Student: A tryptophan stands out in this site, on a helix beside strands and loops. The target is a BRK domain-containing protein from Cyanophyceae: MTVVSIGVQGAYTWESYETNLQKLKDWLEQHPEYEVVGPPRRLFYNSPMTPESIKMSEVQIAIALNFPQSPLM

The starting binder is a nanobody, numbered sequentially along its chain: QVQLVESGGGLVQAGASLRLSCAASGSILSSSYQRMGWYRQAPGKQRELVAAITSRGGVTNYADSVKGRFTISRDRAKNMVYLQMNSLKPEDTAVYYCNFREIDTYGFDDSWGQGTQVTVSS

Folding the sequences together gives this model.
């Protein structure tokens, strides 16, 4: 599975998610050769017990490159 | 949910022009990432991208086989996407499909039209 992603440090807030998702959307706006193939996802790497300032997460969007072998409808 | 209706296909001679239209309707997220495109499928071949355009950036991408002959454009106010096809060749004969893809924080949409036939005779 191919993704475009951005690594995020800090608290797991919706504001952080939306901000970093926007960065990925901005990148995709400049790269129409990629097809988005699913909803955006968040990956959380630390327990709730980890201090918020050092928590690590990731925002991902699954993509495919446009190839001649794209599936039929 | 977005619904797409293609129009403008037909039978033409080689060297002619056609303009395909795709009307999008339904729930469209105003702040989402949106990509619209035209795909085609010829008998015995796999579906292929012809042209794509991003909504906010307006950036285009074309298959090598159509560069310089086809132009994708979008009317954002009318939720229309167009494919101007010039200098048509028999190799362009296919069913042409409009596609709409959209993502935002809350969702993903991947919608296809029913297709419109383009036939180019030699």
């Amino acid at each position: 599975m191919t993704v475009v992603s951005i690594g995020v440090q800090g608290a797991y807030t919706w504001e952080s998610y939306e901000t970093n998702l926007q960065k990925l959307k901005d990148w995709l706006e400049q790269h129409p050769e990629y097809e988005v193939v699913g909803p955006p996802r968040r990956l959380f790497y630390n327990s709730p017990m980890t201090p918020e300032s050092i928590k690590m997460s990731e925002v991902q969007i699954a993509i495919a490159l446009n190839f001649p072998q794209s599936p039929l409808m | 949910q977005v619904q797409l209706v293609e129009s403008g296909g037909g039978l033409v001679q080689a060297g002619a022009s056609l303009r395909l239209s795709c009307a999008a309707s339904g729930s469209i997220l105003s702040s989402s990432y949106q990509r619209m495109g035209w795909y085609r499928q010829a008998p015995g071949k796999q579906r292929e991208l012809v042209a794509a355009i991003t909504s906010r950036g307006g950036v285009t991408n074309y298959a090598d086989s159509v560069k310089g002959r086809f132009t994708i454009s979008r009317d954002r106010a009318k939720n229309m996407v167009y494919l101007q096809m010039n200098s048509l060749k028999p190799e362009d004969t296919a069913v042409y499909y409009c596609n709409f893809r959209e993502i935002d924080t809350y969702g993903f949409d991947d919608s296809w039209g029913q297709g419109t036939q383009v036939t180019v005779s030699s």

How does it meet that tryptophan, W14?

Tutor: Through T105 in its CDR3 loop, while CDR1 and CDR2 gather around target E29. Nothing here is measured: structures and effects on binding all come from a model. Each candidate is compared with the template, the best design so far, which changes only when I say so.

Student: What is the impact of Y33L with T54L?

Tutor: Predicted binding strength falls sharply. In CDR1, Y33 lies against target K25, L28, E29 and V36, and leucine no longer reaches V36. In CDR2, T54 hydrogen-bonds to target E29, which leucine's side chain cannot do. Either loss could matter.

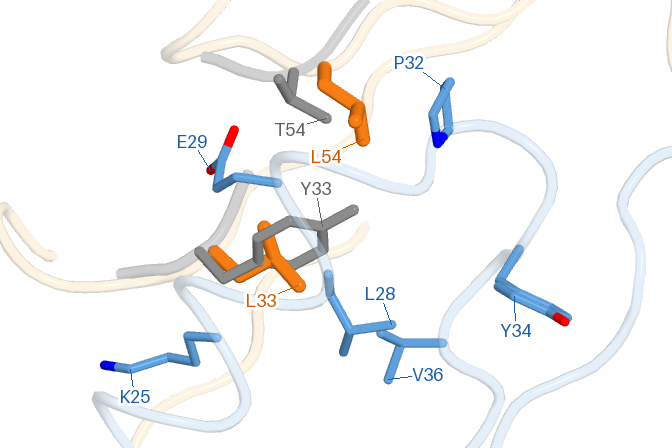
Y33L and T54L near target K25, L28, E29, P32 and V36, with old side chains gray, new ones orange and target residues blue. These views use one predicted model apiece and draw its polar contacts as dashes; the discussion ignores those that don't recur across predictions.

Student: Do T54N and N61E leave binding unchanged?

Tutor: No, it is predicted to go down. Asparagine keeps the hydrogen bonds to target E29 but leaves P32. The new glutamate in CDR2 sits near target E33, where like charges probably repel.

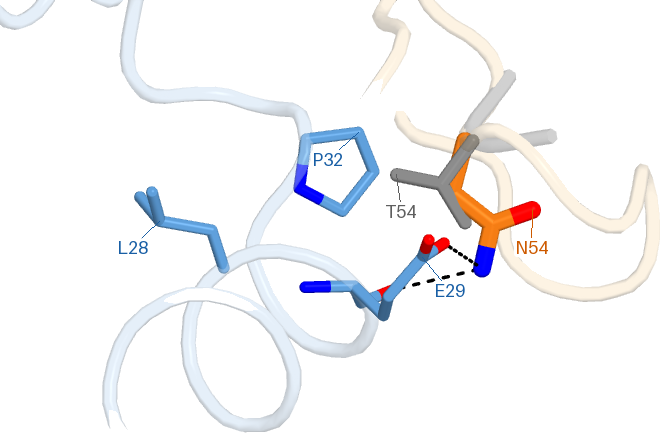
T54N beside target L28, E29 and P32.

Student: If the G58D, I103S variant were made, would it lose grip?

Tutor: Yes, its predicted grip loosens greatly, and the model cannot place it reliably. G58 in CDR2 has no lasting contact, whereas I103 in CDR3 nestles among target V36, P40 and I61. Small, polar serine plausibly leaves that greasy patch unfilled, though the aspartate may also contribute.

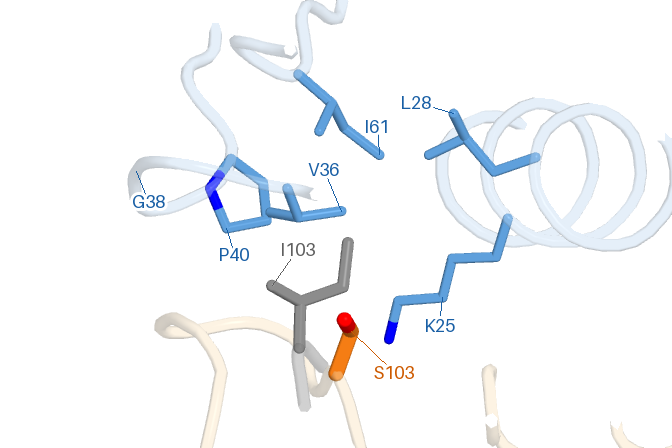
I103S near target V36, P40 and I61.

Student: What do T54Y and T105L do to binding strength?

Tutor: It decreases in the prediction. Leucine extends threonine's contact with target W14 and Y17 to E18 and L21. Tyrosine, however, abandons target E29 for the backbone of P32 and Y34, displacing the bonds binder R35 makes there. Losing E29 may outweigh the added helix contact.

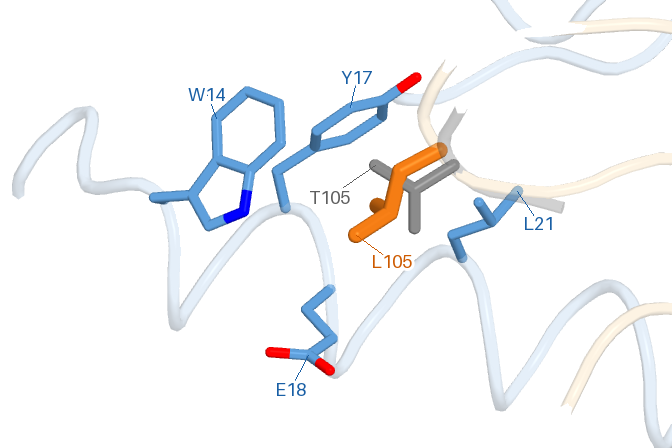
T105L beside target W14, Y17, E18 and L21.

Student: Is binding unchanged by T54F with T105Q?

Tutor: No, computed binding goes down. Glutamine adds a hydrogen bond to target E18, but phenylalanine touches only P32, and binder S31 loses its bond to target K25. Again position 54 lets go of E29, a plausible cause.

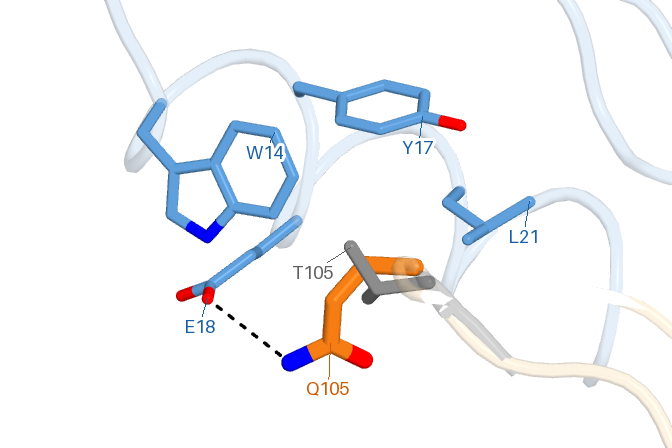
T105Q beside target W14, Y17, E18 and L21.

Student: Would a V59A, T105S variant lose grip?

Tutor: No, its predicted grip tightens, and it becomes the template. Alanine in CDR2 keeps target P32 but gives up Q30. Serine stays against W14 and Y17, adding a hydrogen bond to E18 and a backbone-mediated one to Y17. Binder R35 trades its bonds to the target backbone for a salt bridge with E35. The new polar contacts may help, but neither edit can claim the credit alone.

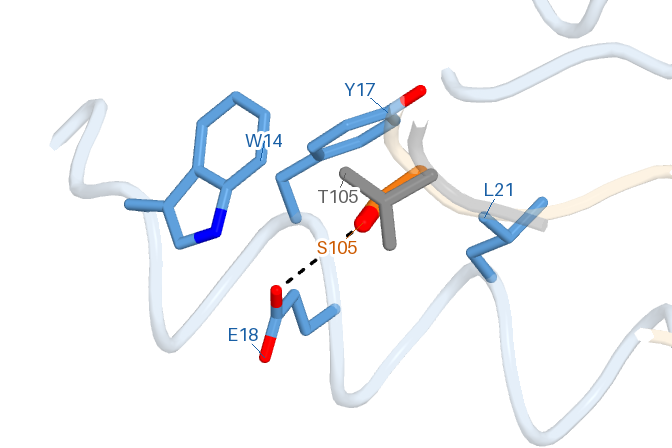
T105S beside target W14, Y17, E18 and L21.

Student: Identify the impact of T54Y with R101Y.

Tutor: Modelled binding strength decreases. Y54 exchanges the bond to target E29 for bonds to N66 and the backbone of P32 and Y34. In CDR3, Y101 still bonds to the backbone of target V36, but it lacks the charge for arginine's salt bridge with E35. Both acids lose a partner, which probably costs more than the new contacts return.

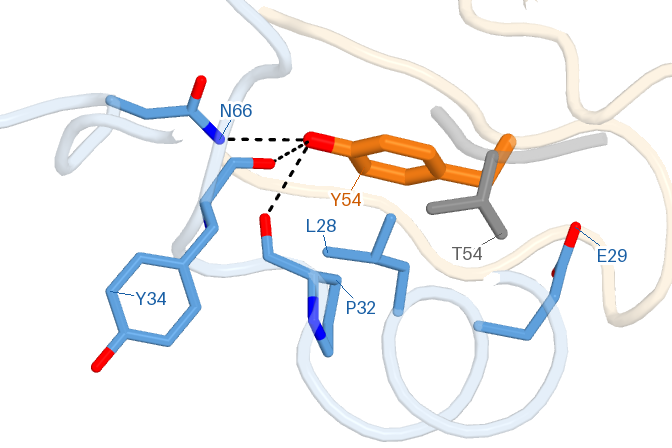
T54Y among target E29, P32, Y34 and N66.

Student: Does G57S leave binding unchanged?

Tutor: No, predicted binding goes up, and this is the new template. Glycine has no persistent contact in the outgoing template. Serine lies against target E29 and hydrogen-bonds to both its side chain and its backbone, while binder T54 regains its bond to that backbone. Binder S55 loses a bond to E29, but this lone edit suggests that a small hydroxyl suits the spot.

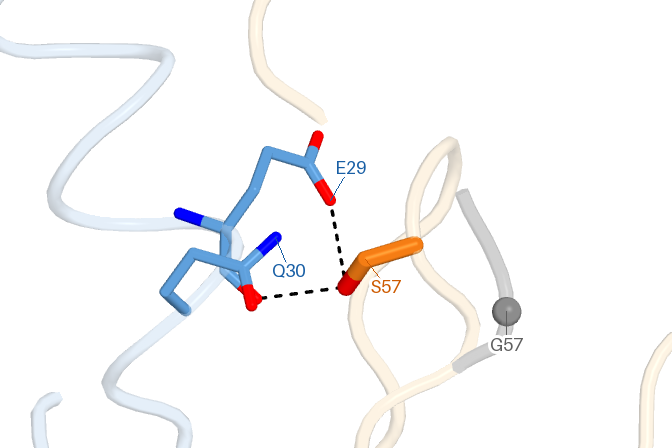
G57S beside target E29 and Q30, with the old binder laid onto the new pose.

Student: Would Y33Q with G107N lose grip?

Tutor: Yes, the modelled grip loosens. Glutamine finds hydrogen bonds to target Q22 and D26 but leaves L28 and V36, which the ring covers. In CDR3, G107 just grazes target P39 and P40, and asparagine holds no lasting contact. The new polar bonds apparently fail to replace the nonpolar cover.

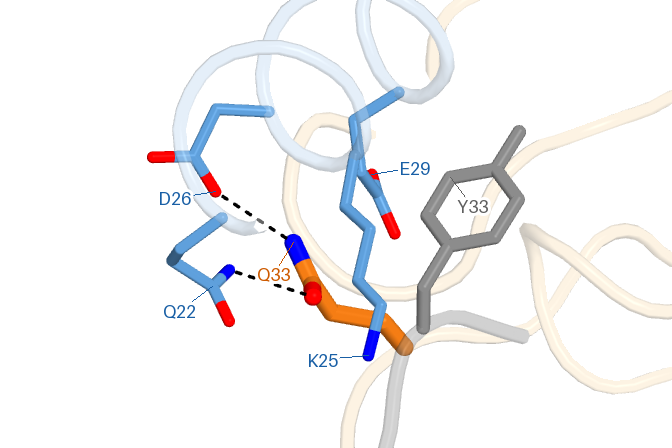
Y33Q near target Q22, K25, D26 and E29, with the old binder laid onto the new pose.

Student: How do S105D and F108I affect binding strength?

Tutor: It is predicted to be about the same, so the template stays. Aspartate gains a salt bridge with target K25, but leaves W14 and faces E18 with a like charge instead of a hydrogen bond; these effects may cancel. In CDR3, isoleucine covers the same stretch as phenylalanine, target V36 through P39.

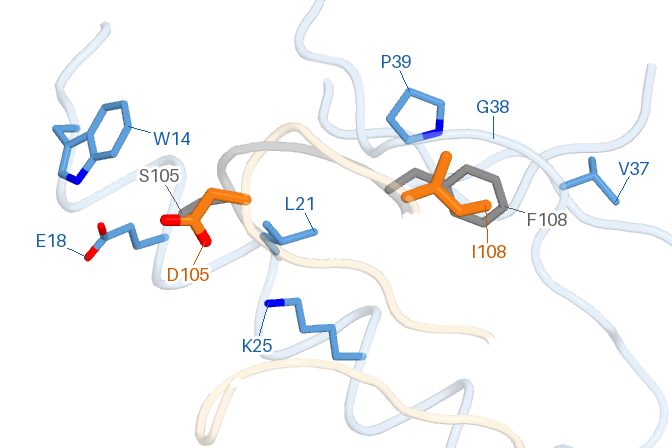
S105D and F108I near target W14, E18, K25, V37 and P39.

Student: Does S105Y leave binding unchanged?

Tutor: Yes, essentially unchanged in the prediction, and it is not kept. Tyrosine preserves serine's contacts with target W14, Y17 and E18 and also reaches L21, while binder I103 slips off target P39. There is room for a ring, but no clear reward.

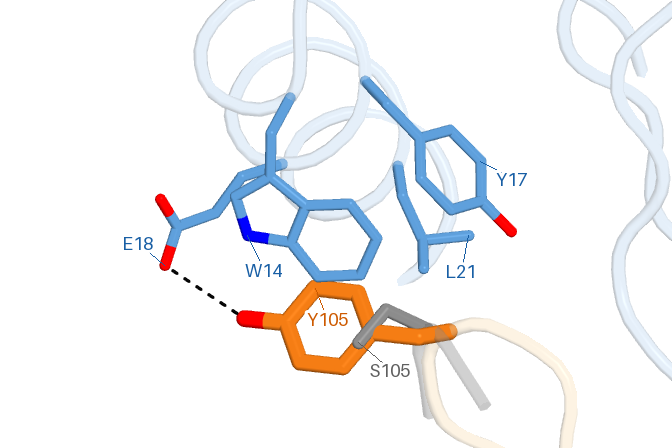
S105Y beside target W14, Y17, E18 and L21.

Student: If S105Y came with G107T, would the binder lose grip?

Tutor: No, its predicted grip tightens, and both edits enter the template. Tyrosine makes the contacts just described, and threonine, like glycine, only brushes target P39 and P40. Since S105Y alone is neutral, G107T makes the difference, at least alongside tyrosine. The contacts do not show why; perhaps replacing flexible glycine steadies the loop.

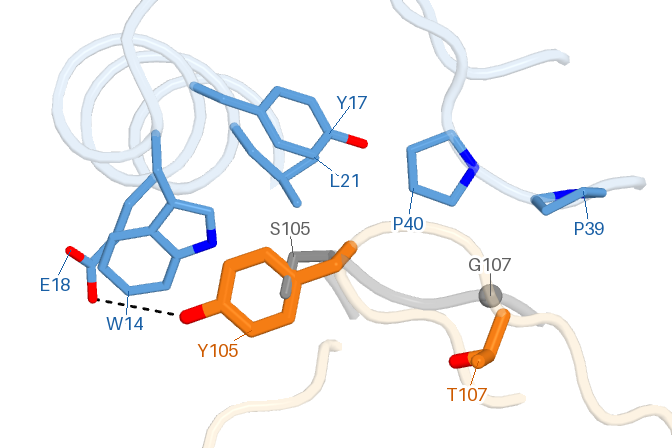
S105Y and G107T near target W14, Y17, E18, L21, P39 and P40.

Student: What is the impact of S31G with M36Y?

Tutor: Predicted binding strength is unaffected, and the template stands. Both lie in CDR1. Position 31 bonds to target K25 through its backbone, which glycine retains, and neither methionine nor tyrosine at 36 stays in touch with the target.

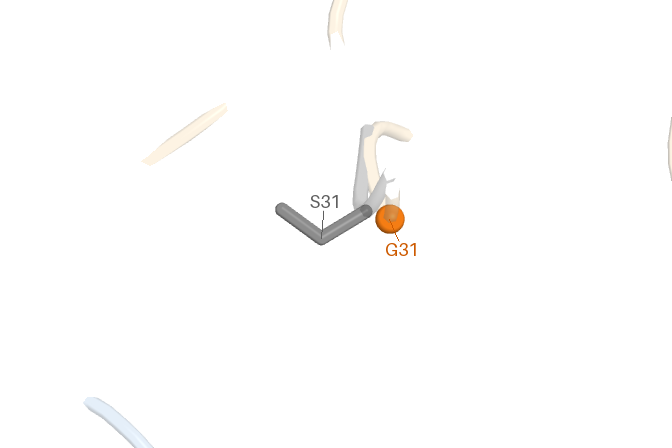
S31G, with no target residue close enough to draw.

Student: Is binding unchanged by Q34I?

Tutor: Yes, computed binding is about level, so the edit is left behind. This CDR1 glutamine only skims target E29, and isoleucine makes no sustained contact, so there seems little to lose.

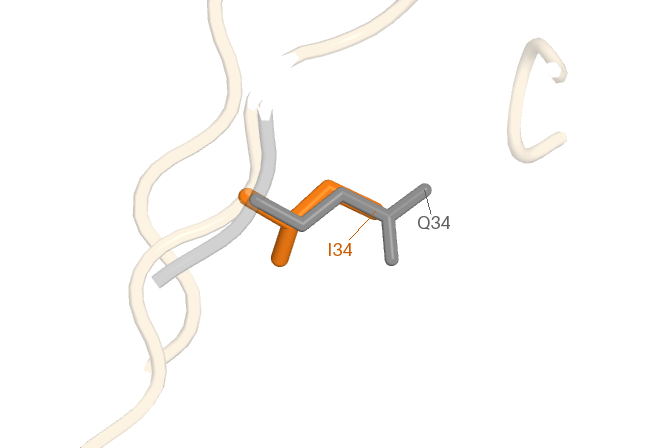
Q34I, with no target residue close enough to draw.

Student: Would an R35S, T54V variant lose grip?

Tutor: Yes, its grip is expected to loosen. In CDR1, R35 forms a salt bridge with target E35 and a hydrogen bond to N66, and serine reaches neither. Valine has threonine's shape and still touches target E29 and P32, but lacks the hydroxyl and loses the bonds to E29. Shape alone may not suffice, although the lost arginine could also explain the drop.

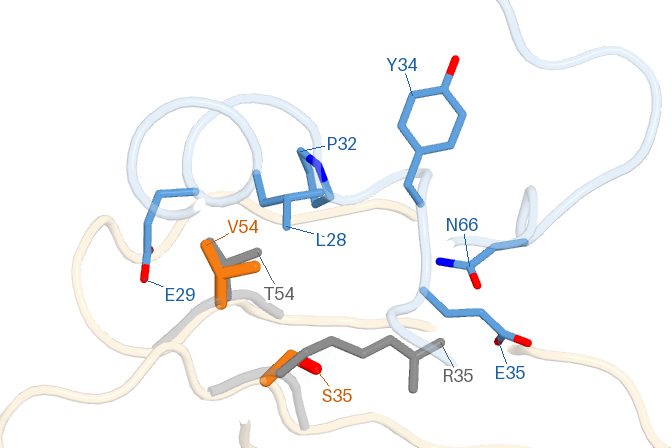
T54V and R35S near target E29, P32, E35 and N66.

Student: Identify the impact of Y33L with A52S.

Tutor: Predicted binding strength decreases steeply. Leucine again falls short of target V36, and binder R35 swings from E35 and N66 to the target backbone. In CDR2, position 52 stays marginal, lightly touching target N66 and now P32. Both candidates carrying Y33L suffer badly, which points to the ring, though neither isolates it.

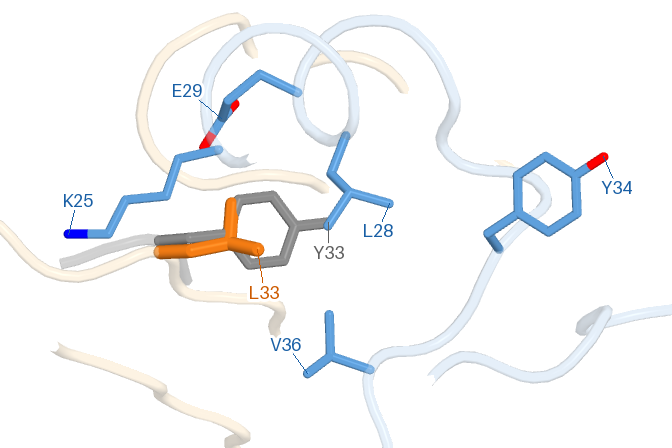
Y33L near target K25, L28, E29 and V36.

Student: Do R56K and I103Y leave binding unchanged?

Tutor: No, modelled binding goes far down. Lysine in CDR2 keeps arginine's contacts with target E29. Tyrosine keeps V36, P40 and I61 and adds K25, so the contacts do not explain the fall. The larger, more polar ring may fit poorly where isoleucine sits.

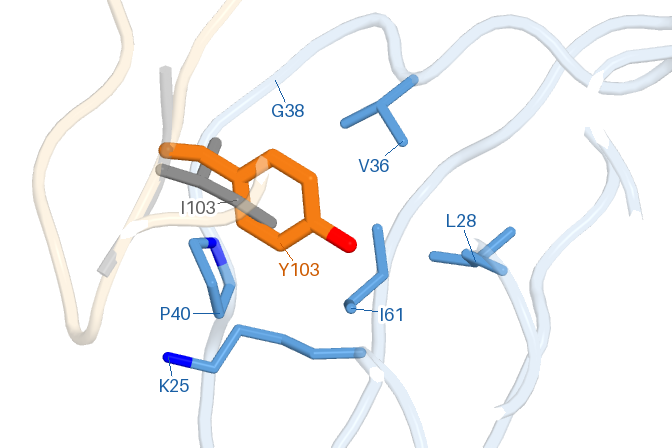
I103Y among target K25, V36, P40 and I61.

Student: Would S57D with F108L lose grip?

Tutor: Yes, the predicted grip loosens. Aspartate gains a hydrogen bond to target Q30 but loses some of serine's bonding to E29 and puts a negative charge beside it. Leucine keeps target G38 and P39 while leaving V36 and V37, and binder R35 loses its salt bridge. Repulsion and thinner cover could both contribute.

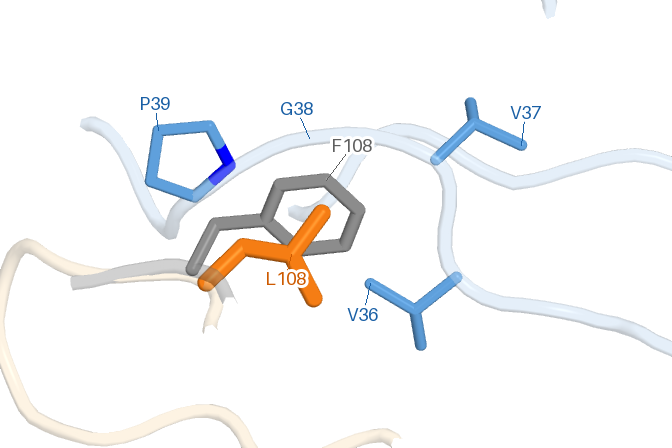
F108L beside target V36, V37, G38 and P39.

Student: What does S31G alone do to binding strength?

Tutor: It is unaffected in the prediction, and the template holds. The backbone bond to target K25 survives, suggesting that serine's side chain is dispensable.

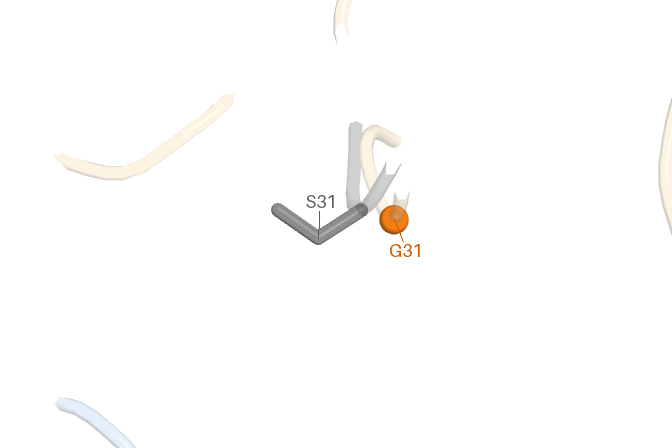
S31G alone, with no target residue near enough to be shown.

Student: Which design comes out best overall?

Tutor: The one carrying G57S, V59A, T105Y and G107T relative to the start. It is predicted to bind far better, with a confidently modelled interface: QVQLVESGGGLVQAGASLRLSCAASGSILSSSYQRMGWYRQAPGKQRELVAAITSRSGATNYADSVKGRFTISRDRAKNMVYLQMNSLKPEDTAVYYCNFREIDYYTFDDSWGQGTQVTVSS

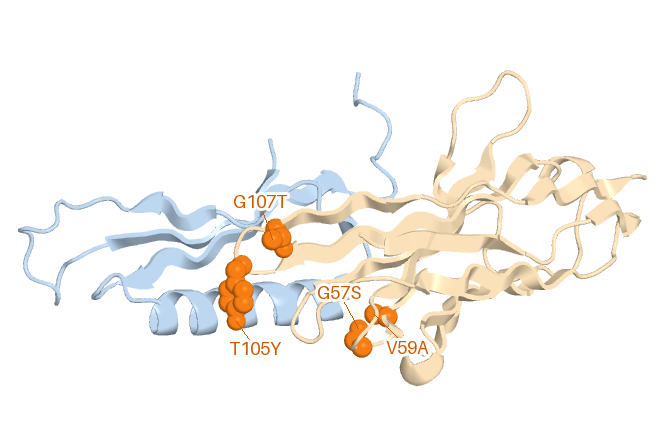
The final complex, with the target pale blue, the binder pale orange and side chains that differ from the start as orange spheres.

Student: So what does this target want from a binder?

Tutor: The predictions favor small hydroxyl side chains at binder positions 54 and 57 to hydrogen-bond with target E29, and arginines at 35 and 101 to pair with target E35. Binder D104 supplies the matching charge for target K25.

For the nonpolar surface, they favor tyrosine at 33 reaching target L28 and V36, isoleucine at 103 among V36, P40 and I61, and a side chain at 108 that spans V36 through P39, as phenylalanine and isoleucine do. Position 105, beside target W14, accepts serine or tyrosine, with tyrosine doing best alongside threonine at 107. The side chains at binder 31, 34 and 36 appear to matter little.

They disfavor acids beside target E29 or E33, greasy or aromatic replacements at 54, losing the ring at 33, and serine or tyrosine at 103. Most of those warnings rest on paired edits, so blame for any single residue remains an inference.